Substitutions in a minibinder against a spermidine/putrescine-binding protein

The target is the spermidine/putrescine ABC transporter substrate-binding protein from Alphaproteobacteria.

Target sequence: MNYLKVARISVVVSLCASPAMARDFTIAAWGGNYQDAQREAYFNPFAKAQGLKFVETTYLGGLAELKAMGDTGNVTWDLVMSGGTDAQLACDEGLLEEIDWDALGGGKELLPAAVQPCAAGNVVIGNGFAYNTEAFAAEAPKDWSDFFNLEKFPGKRGLINNPYMNLESALMADGVPLDQIYEVLSTPEGVDRAFAKLDTIKSELQFWEAGSQPVEWLVANNVAMSSAYNGRIITAKKEGKPLEFVWKNHIYNIDVWAIPKGAPYKEQALEFLKIANTAEAQAKFSAAMPYGPTNVNAGKLMSPETVKDLPVGENIAEALPYSDSFWIENYDSLKERWSNWVVQ

Starting binder sequence: SVEAAYEELKKLVAAANAAEPSDEHKKAVKAIGELIINLKKYIQDQMLKLYKYGDPDDPDVQKRKLELFAILMEVEAIMEAFGKKNGIDLDPR

Modelled complex:
């Protein structure tokens, strides 16, 4: 009984681009304590749920790396943390995958601004102003009109060295309602109005470049008030510094997760977003980094003390959403005017 | 130049990695962290200028894009290793 064993030629081809040659899932983010919080809240649960290994890298934002990946076709990142403006620019240039929001439940539990064509909003950054509580024991500044009132509140003011955030706050200080800010700024007369308001305090301005400078200046009494990121002020408060952040009419922007166009692991990146969009994951991130959630249910998972210090709940209800579209269209011209105005 | 600043960074990192803990070492670690950030920003700006203003058909422009990207990737690798070793916090927020 002789069976001719037909030798099955397993041409496992070998198309030898086998999984053993594929790079690991790669996440690019901001670095530092921000990325440490992302690792605990998002990366580690995601990797466990998917049974995958991942690599982290850091970058400073902007489009340079994404443009280089698109130019070479060598897409080395699968997930990237980005600012909202950069993500919208990258999306418009075809550098990002479109987000399958239907697979994510339509993003219905997120802030409307977090549901973007090529990005999922993850972190709310508060841009307001702060003061030293020891300098203002009798009466504290309450809003942008007080920030601009050198007669009632003498002393120097810190502002970021850019037109964004500052033109909006100047118009708020001049009585423009929140829902009209960008409509007014879309006119030459509105821009002139904003700069005229800034002129009223210009002699007392100093301009910061790094987010750490407002805290340093306030603690040293080099300024009476300064614009600041909420997280820097809240961290300093937790360390015992006598600082307070003013939430009324603050401007918020959103940091986003995006997927580089052609990312080899884009399907797993979508699974990451399912985790990163949850109230539970975002509450865990906010506990470690004092920035706000984009999931509207995350505040219910936090203590009232925590919610008080984050751009969530009542704090975000009194805020202006940063307009990525306005600044994409107008940044170059307004930055030129700003730069000229600063040196006059 | 970018190349000169990158070679200097490598020398400073090697010296700091070989040094014993001291107050002078802590100051050096902080200064190197700032140099890394400034060099990364400068390289990114130079790359964006090439993408915005460079002639895409000029082979010298294409060569320079690749050179700058290669250096940027090396500086990012240095930052990851040096930052982990020395606990540098460089988050932008």

All structures and binding effects described here are predicted by computation, not measured in a laboratory.

1. Problem: How does E34M+D91G, in binder helix 2 and the terminal loop, compare with the start? Solution: The candidate is predicted to bind more tightly and becomes the best design so far. Glu34 has no steady contact, whereas Met34 rests against target Glu209 and Gln213. Gly91 keeps a backbone hydrogen bond to target Arg232 but gives up the aspartate's contacts with target Trp30, Asn33 and Tyr34. The binder shifts, moving its Ile37 from target Leu60 to Ala210. New packing or a more flexible loop may help, but neither substitution is tested alone.

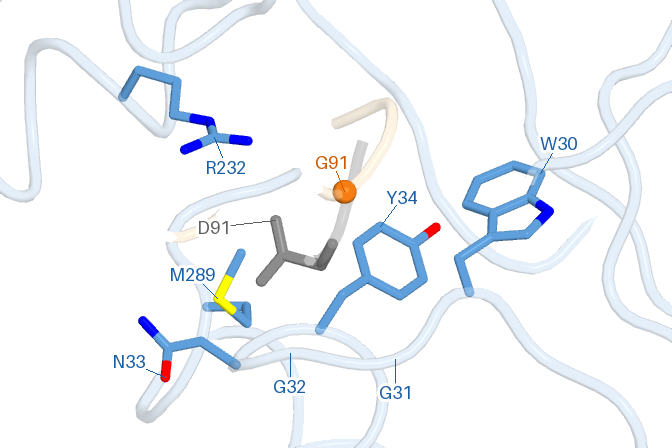
D91G near target Trp30, Asn33, Tyr34 and Arg232, with the old side chain gray, the new one orange and target residues blue. The close-ups each come from a single predicted structure, whose polar contacts are dashed; only those that persist from model to model count as bonds in the text.

2. Problem: What does N38K+F69N do in binder helices 2 and 3? Solution: The pair is predicted to be harmless but brings no gain and is not kept. Either residue at position 38 only grazes target Glu209. Phe69 lies against target Glu65 and Ala68, which Asn69 hardly reaches, so the ring's packing appears dispensable in this setting.

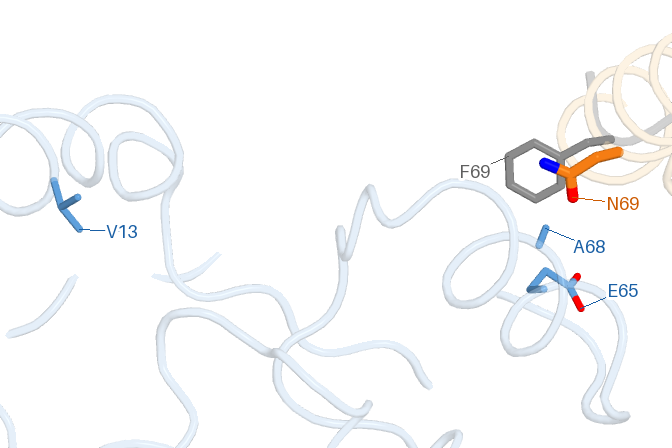
F69N beside target Glu65 and Ala68.

3. Problem: How does K41R in binder helix 2 fare? Solution: It is about level by the score, and Lys41 stays. Both side chains form a salt bridge with target Glu209. Arginine adds packing and a hydrogen bond to that residue's backbone, while other contacts come and go. Either positive side chain seems adequate.

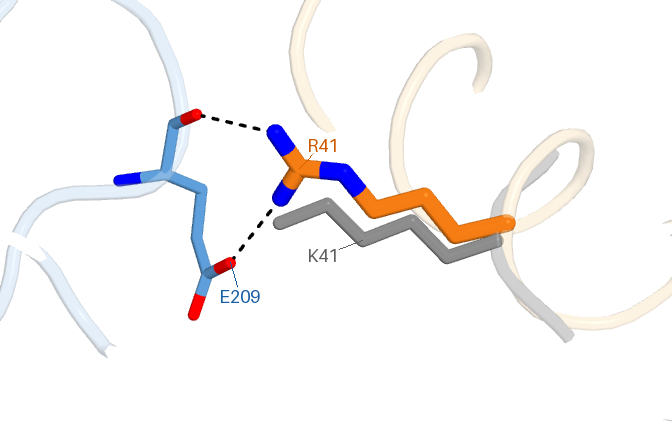
K41R beside target Glu209.

4. Problem: What follows from L48I in binder helix 2? Solution: Predicted binding is essentially unchanged, and Leu48 stays. Leucine touches target Leu63 and Lys67, while isoleucine, branched nearer the backbone, reaches only Lys67. The lost contact apparently matters little.

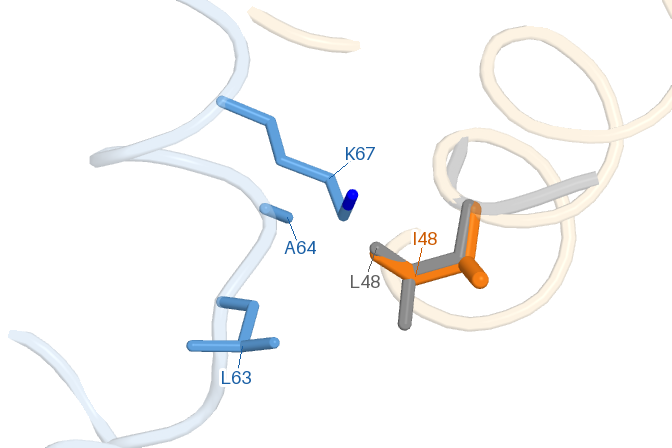
L48I near target Leu63, Ala64 and Lys67.

5. Problem: What is the effect of I37K in binder helix 2? Solution: The candidate is predicted to bind more weakly and is dropped. Ile37 sits against target Ala210, whereas Lys37 meets target Leu60. Binder Met34 loses target Gln213, and binder Lys41 loses its salt bridge. A long, charged side chain may fit this nonpolar spot poorly and unsettle its neighbours.

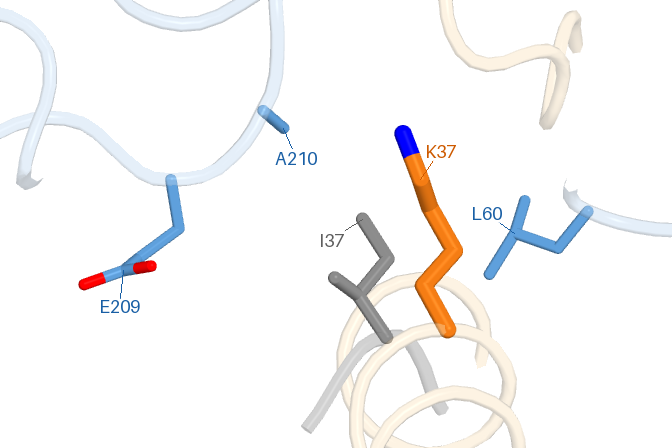
I37K near target Leu60, Glu209 and Ala210.

6. Problem: How does E76N in binder helix 3 fare? Solution: The candidate is predicted to bind far more tightly and is carried forward. Glu76 touches target Tyr59 and hydrogen-bonds to the backbone of target Leu60, but puts its negative charge near target Glu65. Neutral Asn76 instead hydrogen-bonds to Glu65, nestles against target Thr58 and Tyr59, and makes a backbone hydrogen bond to Thr58. Replacing repulsion with a compact hydrogen-bonding partner probably explains the gain.

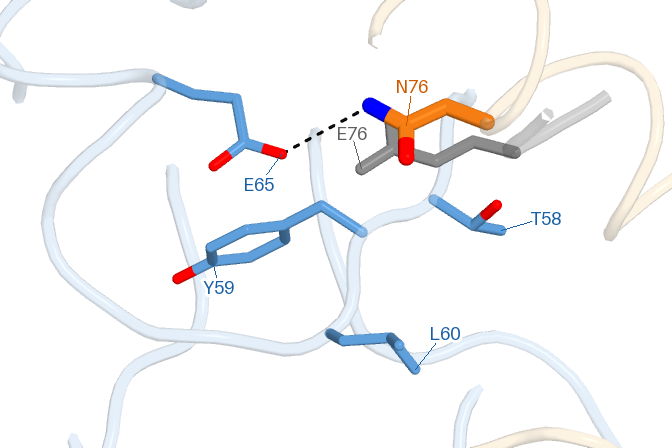
E76N among target Thr58, Tyr59, Leu60 and Glu65.

7. Problem: What does F69G+N76Q do in binder helix 3? Solution: The pair is predicted to be very harmful and is dropped. Gly69 loses the ring's contacts with target Glu65 and Ala68. Gln76 still touches target Tyr59 but lacks the hydrogen bonds to target Thr58 and Glu65. Glycine may destabilize the helix and the longer amide may fit poorly, but their effects cannot be separated.

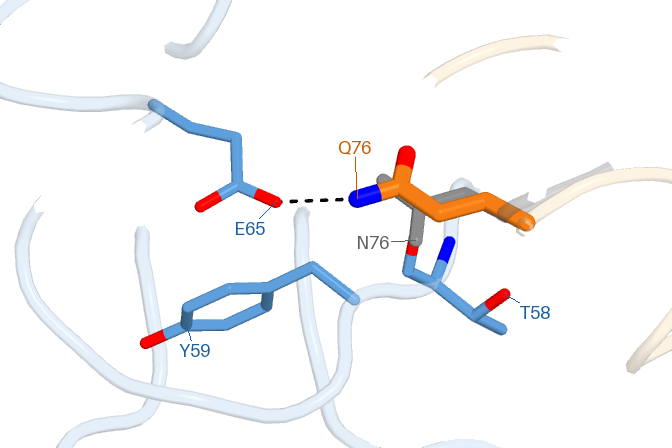
N76Q near target Thr58, Tyr59 and Glu65.

8. Problem: How does Q44T in binder helix 2 compare with the best design so far? Solution: The two are about equal by the score, so Gln44 stays. Threonine keeps the contact with target Ala64 but loses hydrogen bonds to target Glu65 and the backbone of target Gly61. Those bonds may do little more than replace bonds to water.

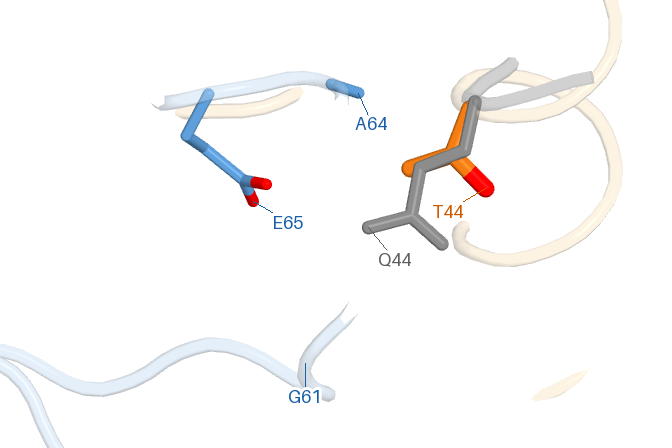
Q44T near target Gly61, Ala64 and Glu65.

9. Problem: What follows from R93D at the binder's C-terminus? Solution: The candidate is far inferior by the score and is discarded. Arg93 lies among target Trp30, Tyr34, Ile125, Tyr229 and Tyr291 and forms a salt bridge with target Asp255. With aspartate, the binder cannot be placed reliably, so its contacts are unknown. An aromatic, acidic pocket plausibly welcomes a long cation and disfavors a short anion.

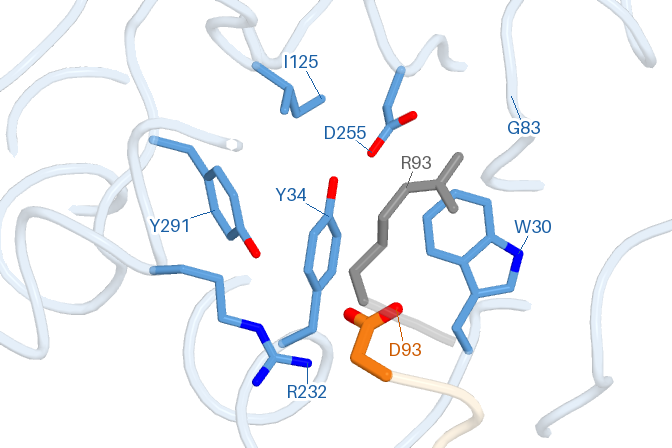
R93D among target Trp30, Tyr34, Ile125, Asp255 and Tyr291.

10. Problem: What is the effect of D89N in the binder's terminal loop? Solution: It is predicted to be harmless, without benefit, and Asp89 stays. Asparagine loses the salt bridge with target Arg232, yet still touches target Gly32 and Arg232 and makes hydrogen bonds with target Asn33 and Arg232. The charge here seems optional.

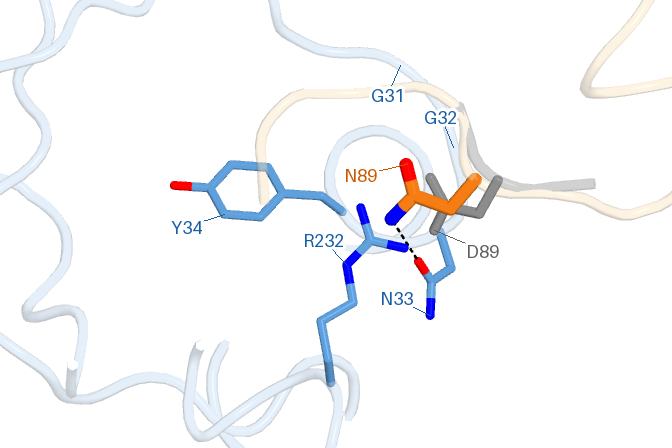
D89N near target Gly32, Asn33 and Arg232.

11. Problem: How does N76Y in binder helix 3 fare? Solution: The candidate is predicted to bind more weakly, so Asn76 stays. Tyrosine also hydrogen-bonds to target Glu65 and packs more widely, reaching target Leu60, but loses the backbone hydrogen bond to target Thr58. Elsewhere, binder Lys52 loses its salt bridge with target Asp332, while binder Lys65 gains one with target Asp71. The bulky ring may push the interface into a less favorable arrangement.

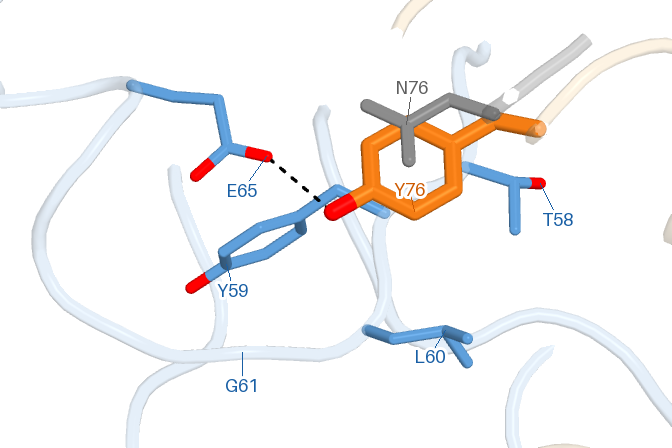
N76Y among target Thr58, Tyr59, Leu60 and Glu65.

12. Problem: What does Q44K+N76Q do in binder helices 2 and 3? Solution: The candidate is predicted to bind far more weakly and is dropped. Lys44 keeps the contacts with target Gly61 and Ala64, and Gln76 still meets target Thr58 and Tyr59, but both positions lose their hydrogen bonds to target Glu65. Both candidates containing Gln76 fare badly, which casts suspicion on it without isolating its effect.

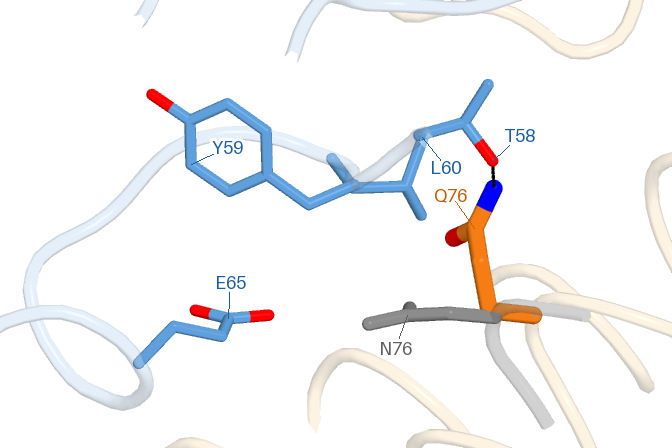
N76Q near target Thr58, Tyr59, Leu60 and Glu65.

13. Problem: What follows from K10R in binder helix 1? Solution: The substitution is predicted to be neutral and is not kept. Neither side chain makes lasting contact with the target, and the charge is conserved, which probably explains the tie.

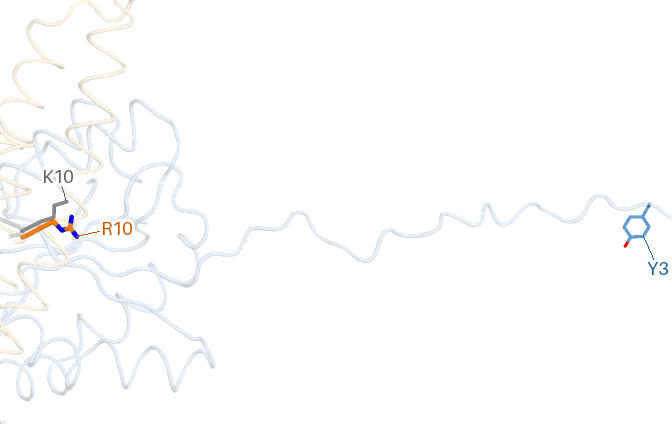
K10R with target Tyr3.

14. Problem: What is the effect of K40I in binder helix 2? Solution: The substitution is predicted to be helpful and is kept. Both side chains lean on target Leu60, but nonpolar isoleucine may be the better partner for leucine. Elsewhere, binder Lys65 gains a salt bridge with target Asp71, and binder Glu80 hydrogen-bonds to the backbone of target Gly32 while approaching the like charge of target Asp36. The contacts do not single out a cause.

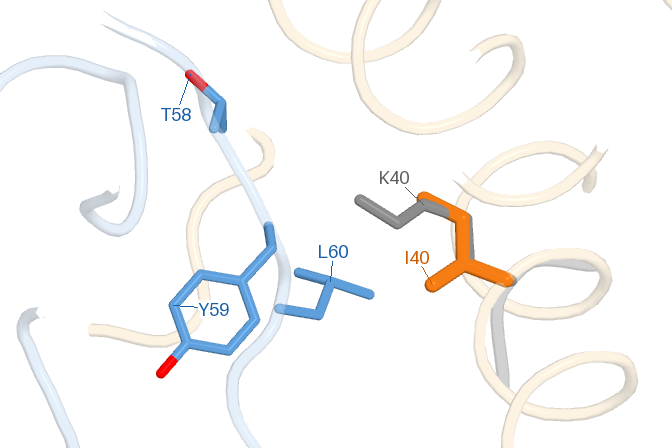
K40I near target Thr58, Tyr59 and Leu60.

The best design overall carries E34M+K40I+E76N+D91G and is predicted to bind far more tightly than the start, with a confidently modelled interface.

Final binder sequence: SVEAAYEELKKLVAAANAAEPSDEHKKAVKAIGMLIINLIKYIQDQMLKLYKYGDPDDPDVQKRKLELFAILMEVNAIMEAFGKKNGIDLGPR

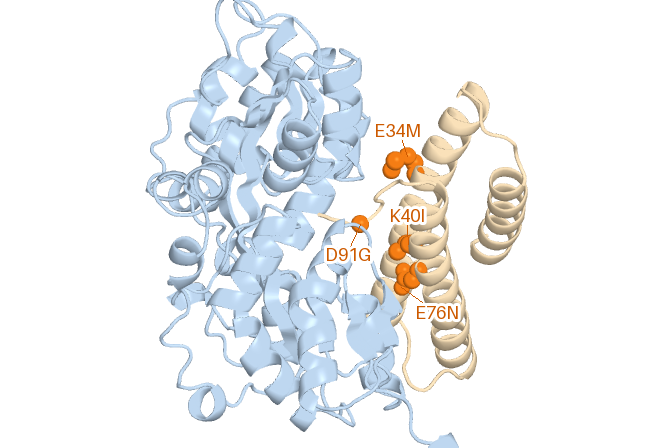
The whole final complex, with the target pale blue, the binder pale orange and side chains that differ from the start as orange spheres.

The predictions favor a binder with arginine at position 93, filling the aromatic pocket beside target Asp255, and a compact, neutral asparagine at 76, hydrogen-bonding to target Glu65. They also favor nonpolar side chains at binder positions 37 and 40, against target Leu60, and binder Met34 and Gly91 as a pair. Binder positions 10, 41, 44, 48 and 89 tolerate the single substitutions tried, and N38K+F69N is tolerated too. The choices to avoid in the binder are aspartate at 93, lysine at 37, glutamate or tyrosine at 76, and Gln76 combined with either Gly69 or Lys44.